The target is D,D-heptose 1,7-bisphosphate phosphatase, a bacterial enzyme that helps make heptose sugars for the cell surface.

Target sequence: MKAIFLDRDGTINVEQPQYLTSIEKLDIMDEAYDAIRLIQENHFKSIVVTNQSCVGRGLLEEPLLQKIHETMRHRLAEKKAYLDSIYYCPHRPDEGCMCRKPKTGMFEQAAREHQIDLKQSYMIGDKEFDILAGKNAGLKTVLVLTGGGENTLKYFSKKIQPDFIAPNILEAVKWILSSQSHSPKNQKI

The starting design is a helical minibinder of 93 residues: PPPPPPDLNNDQLEDRFNDKMALLEALLKSSSDEGDARAQREARRIMRLARYAERHPESEEARRRRLRRMIERIRDLLERFDQREERRQRRRQ

Backbone model:
């Protein structure tokens, strides 16, 4: 099974200046609806992997985070865009967990639960740790320039290069799908 | 006029600092240890200073200034690391 893993904030929804801690502040980007429909129409799993330290910091209760995610899935579903799963890391960075990106725990859990071949799968995100997490998990990676993506590109390390840079999630998905129709040897000149 | 700077609190700055430290550590593990020994020493110094600062009382504003300075030091270190890697790759070509 192939998957496209997605960051949440700055990739699917508009990133808030503070932590996203209320349903009223959830603002799904227009491009996310079409992107998620394309993922499912092309037989990839669509799986969100998101760092949510606000939970471990006591700034957001887990039931409210779940309601935010239910609202996100509901609004996407109203336009026939269906996420297959949402994984989140509730920990502070200093808790020594295995799930906070750039660690790979959420990707590994999704692979077990959904029978995903990570080597044929992709990660789309707007931060350096999204790209590094995807690479650590053996995924191909796309940086989007929404959210923090332009700042990420500005300070981008040459050792942590994405496989592609896209203006948004929809163009990232289109690139992934076009890469499925091209053999790797045809991408060489 | 330029937009005001982001109104990040200490929790958000701490997240950003720790995420930058994780990136630095990952980069150092994936590179040649001998070519990057100076960068590794600097990274360890930054981590040691961060642990020392956690043990000492400071105002919220002083903590915010310290976290911003440490994030900037990591960015500078990563930039110098990339410049050295570029020279190394050019010599091999």
């Amino acid at each position: 099974m192939k998957a496209i893993f997605l960051d949440r904030d700055g990739t699917i929804n508009v990133e808030q200046p503070q932590y996203l801690t209320s349903i009223e502040k959830l603002d799904i980007m227009d491009e996310a609806y079409d992107a998620i429909r394309l993922i499912q129409e092309n037989h990839f799993k669509s799986i969100v992997v998101t760092n949510q330290s606000c939970v471990g910091r006591g700034l957001l209760e887990e039931p409210l985070l779940q309601k935010i995610h239910e609202t996100m899935r509901h609004r996407l579903a109203e336009k026939k865009a269906y996420l297959d799963s949402i994984y989140y890391c509730p920990h502070r960075p200093d808790e020594g967990c295995m799930c906070r990106k750039p660690k790979t725990g959420m990707f590994e859990q999704a692979a077990r639960e959904h029978q995903i071949d990570l080597k044929q799968s992709y990660m789309i995100g707007d931060k350096e740790f999204d790209i590094l997490a995807g690479k650590n998990a053996g995924l191909k990676t796309v940086l989007v320039l929404t959210g923090g993506g332009e700042n990420t590109l500005k300070y981008f390390s040459k050792k942590i290069q994405p496989d592609f840079i896209a203006p948004n999630i929809l163009e990232a998905v289109k690139w992934i799908l076009s890469s499925q129709s091209h053999s790797p040897k045809n991408q060489k000149i | 006029p330029p937009p005001p700077p982001p109104d990040l609190n200490n929790d958000q700055l701490e997240d950003r600092f720790n995420d930058k430290m994780a990136l630095l550590e990952a980069l150092l593990k994936s590179s040649s240890d001998e070519g990057d020994a100076r960068a590794q020493r600097e990274a360890r110094r930054i981590m040691r200073l961060a642990r020392y600062a956690e043990r000492h009382p400071e105002s919220e504003e002083a903590r915010r200034r310290r976290l911003r300075r440490m994030i900037e030091r990591i960015r500078d270190l990563l930039e110098r690391f990339d410049q050295r890697e570029e020279r190394r790759q050019r010599r091999r070509q």

The site is mostly loops. The binder's first helix runs past the target's Y19 and R57, over P93, R100 and P102, and on to a helical patch at E128, F129 and L132. Its third helix meets the target loop from Y155 to I160. Every structure and binding outcome here comes from computation rather than measurement. Each variant is built on the current lead, the best design so far.

## L23M and A26K

Q: Do L23M and A26K leave the binder's affinity intact?

A: No, predicted affinity drops sharply. In the starting design, the binder's L23 rests against the target's E128, and A26 against L132. The variant cannot be placed on the target with confidence. A long, charged lysine may fit poorly beside a leucine, but this pair cannot show which mutation is responsible.

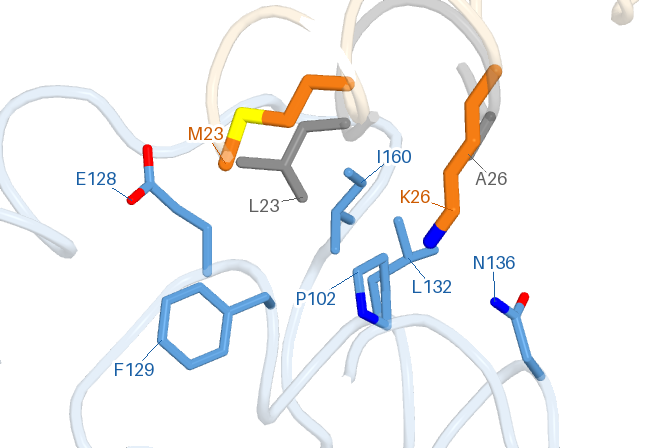
L23M and A26K, laid onto the earlier design's pose near the target's E128 and L132, with old side chains gray, new ones orange and target residues blue. Only one of the repeated predictions is pictured each time, with dashes for its possible hydrogen bonds; the discussion ignores those that don't recur across predictions.

## L27M and E86W

Q: True or false: with L27M and E86W, the binder no longer binds as well as the current lead.

A: True, it is predicted to bind less well. Methionine at 27 keeps the target's K159 and I160 but loses S157. Tryptophan cannot replace E86's salt bridge to the target's K158 and finds no lasting contact. The binder's F81 also leaves K159. Any of these losses could contribute.

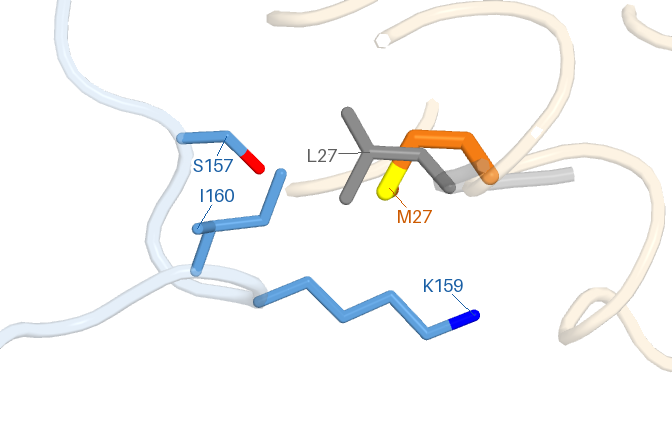
L27M beside the target's S157, K159 and I160.

## L78V

Q: Were the binder to carry L78V, how would it fare?

A: Likely better than the current lead. L78, in the third helix, has no stable contact with the target, whereas valine sits against the target's S157. The shorter side chain may let the helix settle more comfortably on that loop. L78V is carried forward.

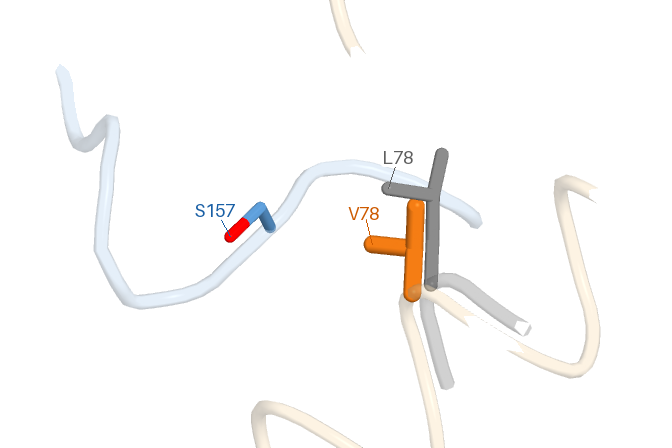
L78V beside the target's S157.

## N18W and R75E

Q: Are N18W and R75E neutral as far as binding goes?

A: No, the pair is predicted to be beneficial. N18 touches the target's P93, and tryptophan extends that contact to D94. Position 75 loses the target's Y155, while the binder's L23 gains I160 and its R63 comes near the like-charged R57. Aromatic rings pack well on proline, which makes W18 a plausible source of the gain, though it is not tested alone. Both mutations join the lead.

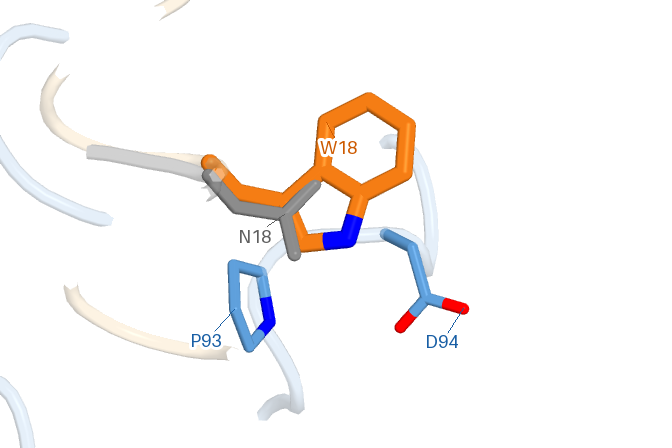
N18W beside the target's P93 and D94.

## E14K and D82S

Q: What is the verdict on E14K with D82S: a help, a hindrance, or neither?

A: A major hindrance, according to the prediction. E14K replaces a salt bridge to the target's R57 with two positive charges side by side. D82S gives up hydrogen bonds and packing with the target's S157 and K158, leaving a hydrogen bond to the F156 backbone. The charge reversal looks costly, but both helices lose contacts and the effects cannot be separated.

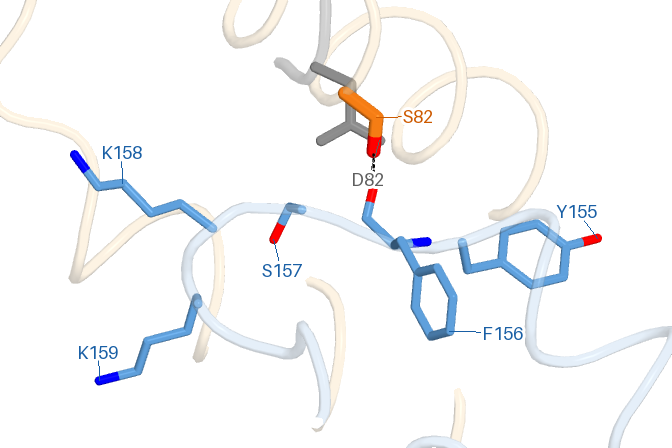
D82S beside the target loop from Y155 to K159.

## F81Y

Q: How does F81Y affect the thermodynamic favorability of binding?

A: It is essentially unaffected in the model. Either ring lies against the target's K159, and the added hydroxyl finds no partner on the target. The lead keeps F81.

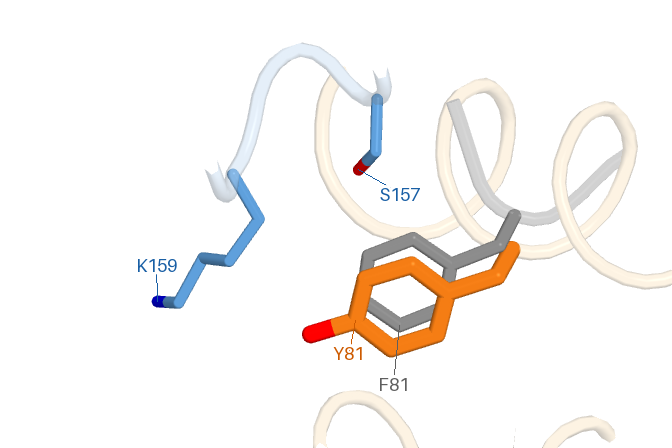
F81Y beside the target's S157 and K159.

## R16M and F81Y

Q: Do R16M and F81Y leave affinity intact?

A: Yes, predicted affinity holds. The binder's R16 only grazes the target's N151, so methionine has little to lose in this pose, and Y81 again rests on the target's K159. Neither mutation is kept.

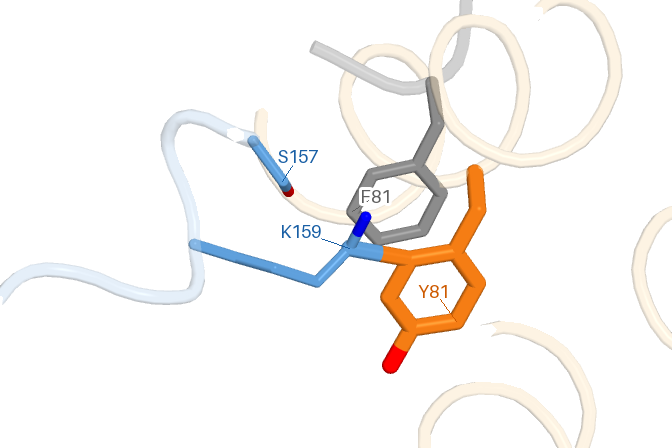
F81Y, here in the variant with R16M, near the target's S157 and K159.

## D7Q and D19N

Q: True or false: with D7Q and D19N, the binder no longer binds as well as the current lead.

A: False; it is expected to bind about as well. Position 7, in the binder's opening loop, only brushes the target either way. At 19, asparagine turns a salt bridge with the target's R100 into a hydrogen bond and stays against F129. That suggests the negative charge is dispensable here. The lead is unchanged.

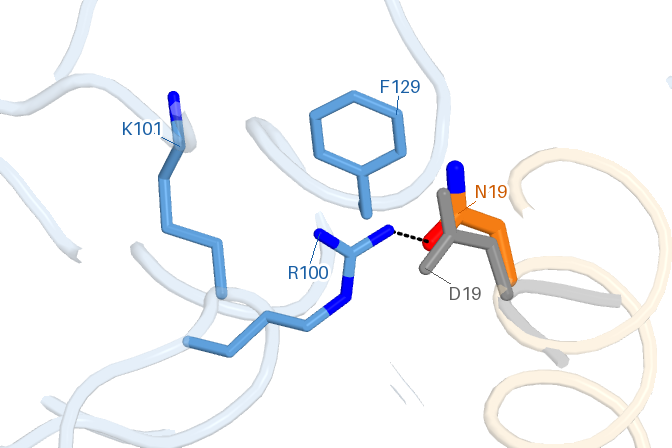
D19N beside the target's R100, K101 and F129.

## L23M and E54Q

Q: How would a binder carrying L23M and E54Q fare?

A: Likely on par with the current lead. M23 keeps the target's I160 and adds E128. In the second helix, E54Q swaps a like-charge encounter with the target's D94 for a hydrogen bond. Both look helpful, so the contacts do not explain the lack of gain, and neither is kept. Seeing methionine tolerated here does point suspicion at A26K in the first variant.

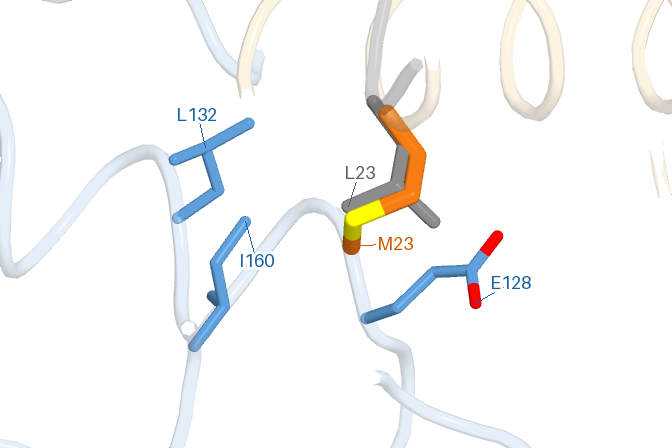
L23M beside the target's E128, L132 and I160.

## Q12G

Q: Is Q12G a neutral change for binding?

A: No, it is predicted to be highly detrimental. The binder's Q12 hydrogen-bonds to the backbone of the target's P17, packs against Q18 and Y19, and bonds to Y19 through its own backbone. Glycine keeps only a faint contact with Y19. The pose shifts, the binder's N9 loses its hydrogen bond to Q18, and D11 lets go of Y19. This lone mutation suggests that Q12 positions the whole start of the helix, which a flexible glycine may also destabilize.

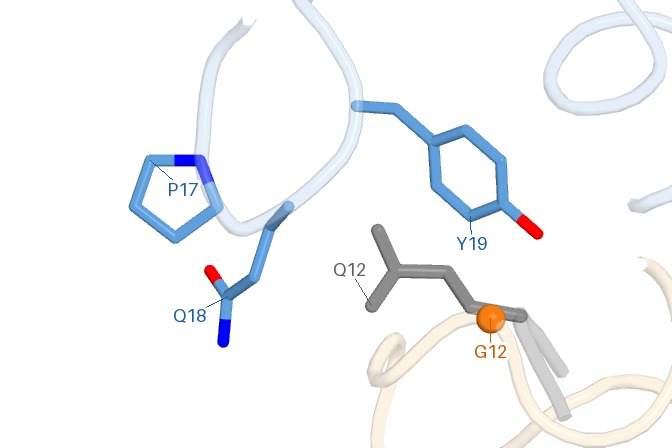
Q12G beside the target's P17, Q18 and Y19.

## D19Q and A22K

Q: Are D19Q and A22K a help, a hindrance, or neither?

A: A severe hindrance in the prediction. In the lead, D19 pairs with the target's R100 and A22 sits on P102; the variant yields no reliable pose. Lysine brings positive charge toward the target's R100, K101 and K103, which may repel it, although the longer side chain at 19 could also be responsible.

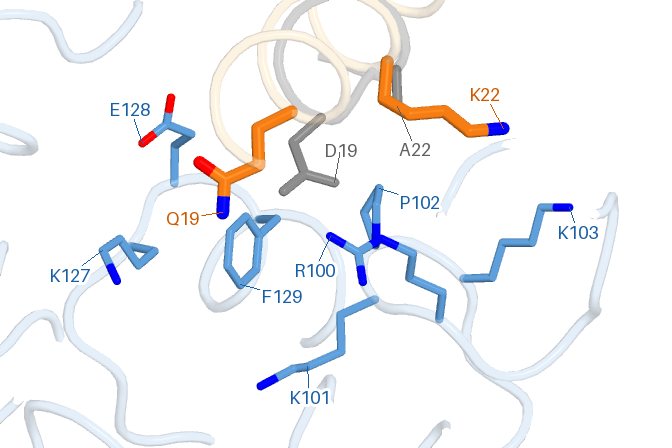
D19Q and A22K, laid onto the earlier design's pose near the target's R100, P102 and F129.

## D19G and L23Q

Q: What do D19G and L23Q do to the favorability of binding?

A: It falls steeply in the model. Glycine removes the side chain that meets the target's R100 and F129, and glutamine puts a polar group where leucine touches the hydrophobic I160. No dependable placement emerges, so these are readings of the lead's contacts, and this variant alone cannot divide the blame.

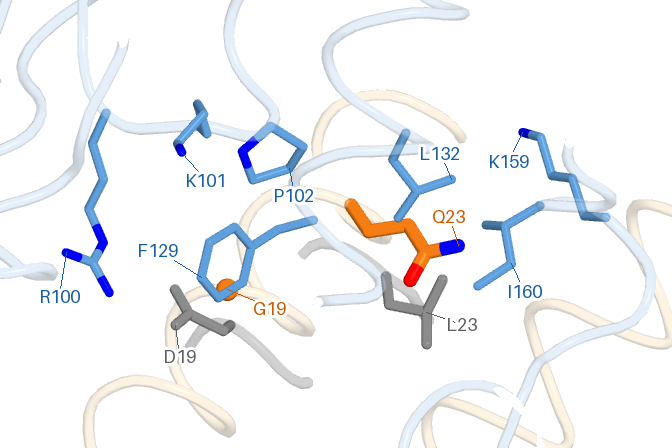
L23Q and D19G near the target's R100, F129, L132 and I160.

## K20R and F81Y

Q: Is affinity left intact by K20R and F81Y?

A: Yes, computed affinity is about the same. Arginine preserves lysine's salt bridge to the target's E128, and Y81 stays on K159. A new salt bridge from the binder's E85 to K159 brings no clear advantage, so the lead stands.

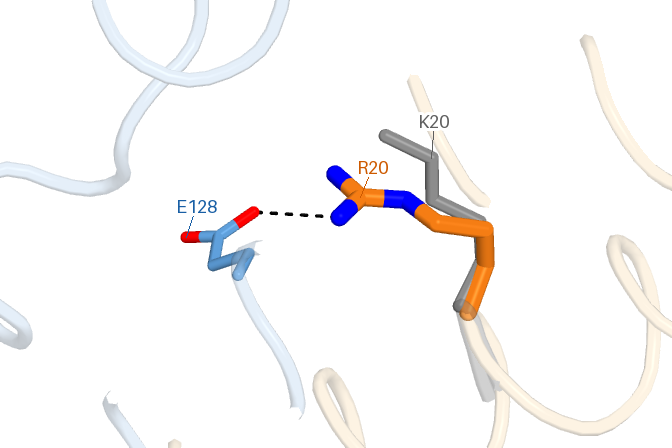
K20R beside the target's E128.

## D19G and L27V

Q: True or false: with D19G and L27V, the binder no longer binds as well as the current lead.

A: False; it is predicted to bind better. Glycine gives up the salt bridge to the target's R100, but the binder's D15 takes it over, and R16 now reaches the target's K127 and E128. V27 keeps I160 while releasing S157 and K159. The smaller side chains may let the helix reseat itself, though neither earns the credit alone. Both are carried forward, and L23Q becomes the likelier cause of the earlier loss with D19G.

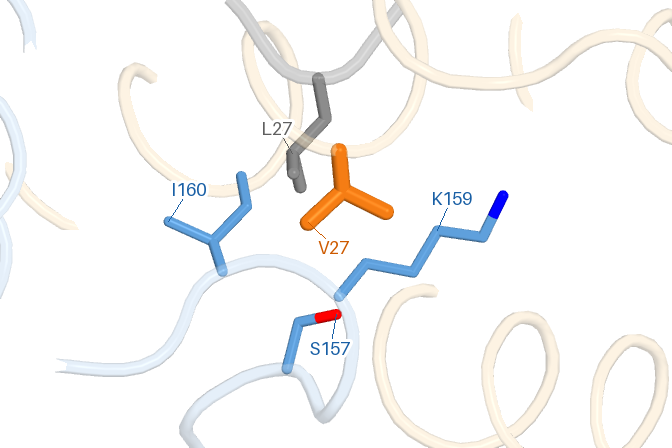
L27V beside the target's S157, K159 and I160.

## L23Y and D82Q

Q: Were the binder to carry L23Y and D82Q, how would it fare?

A: Likely better than the current lead. Y23 keeps leucine's packing on the target's E128 and F156, adds I160, and hydrogen-bonds to the backbone of S157 and I160. Tyrosine seems to suit a spot offering both hydrophobic surface and exposed backbone. Q82 trades the target's S157 and K158 for packing on F156 and hydrogen bonds to the K154 and F156 backbone. Either could drive the gain, and both join the lead.

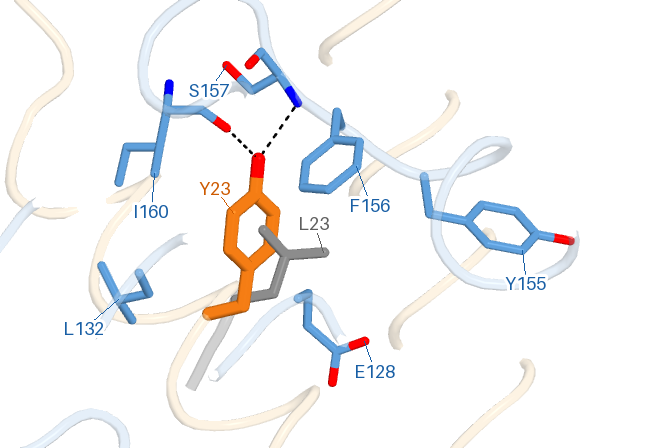
L23Y among the target's E128, F156, S157 and I160.

## A22L and E85W

Q: Are A22L and E85W neutral as far as binding goes?

A: Yes, they are predicted to be roughly neutral. Leucine sits on the target's P102 as alanine does, so there appears to be room at 22. W85 packs along the target's K158 and K159 but forfeits glutamate's hydrogen bonds and salt bridge. The binder's F81 gains contacts and Q82 changes partners, so gains may offset losses. Neither mutation is kept.

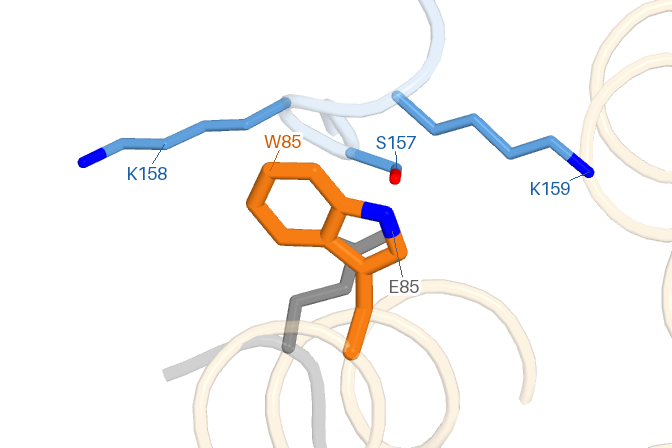
E85W beside the target's S157, K158 and K159.

## The final design

The best design overall carries N18W, D19G, L23Y, L27V, R75E, L78V and D82Q. It is predicted to bind far better than the start, with a confidently modelled interface.

Final sequence: PPPPPPDLNNDQLEDRFWGKMAYLEAVLKSSSDEGDARAQREARRIMRLARYAERHPESEEARRRRLRRMIERIEDLVERFQQREERRQRRRQ

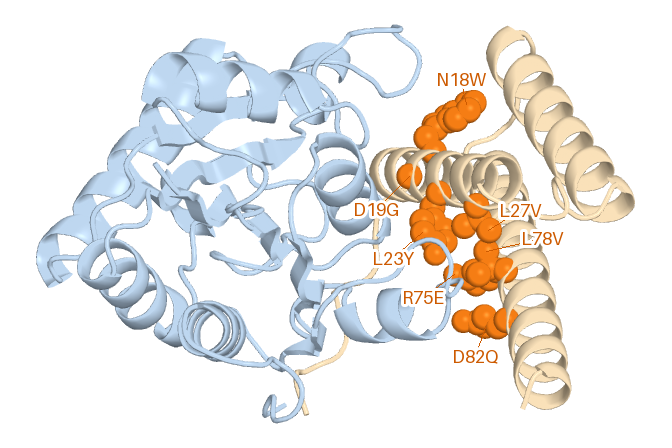
The whole final complex, with the target pale blue, the binder pale orange and side chains that differ from the start as orange spheres.

## What this target wants

The predictions favor a polar anchor at the start of the binder's first helix. Q12, the position with the clearest evidence, grips the target's loop around Q18 and Y19. Acidic side chains at binder positions 11, 14 and 15 meet the target's R57, with D15 also reaching R100, while R16 pairs with E128.

Further along, they favor packing: tryptophan at 18 on the target's P93, alanine or leucine at 22 on P102, alanine at 26 on L132 and valine at 27 on I160. Position 19 can be glycine when D15 covers R100. Position 23 suits a largely hydrophobic side chain, with tyrosine adding hydrogen bonds to the target's backbone.

On the third helix, the favored design presents valine at 78 and glutamine at 82 to the target's K154 to F156 stretch. E85 pairs with the target's K159, though tryptophan is tolerated there alongside A22L.

Above all, the predictions argue against glycine at 12. They also caution against lysine at 14, 22 or 26, glutamine at 19 or 23, serine at 82, methionine at 27 and tryptophan at 86, though each of these appears only with a second mutation.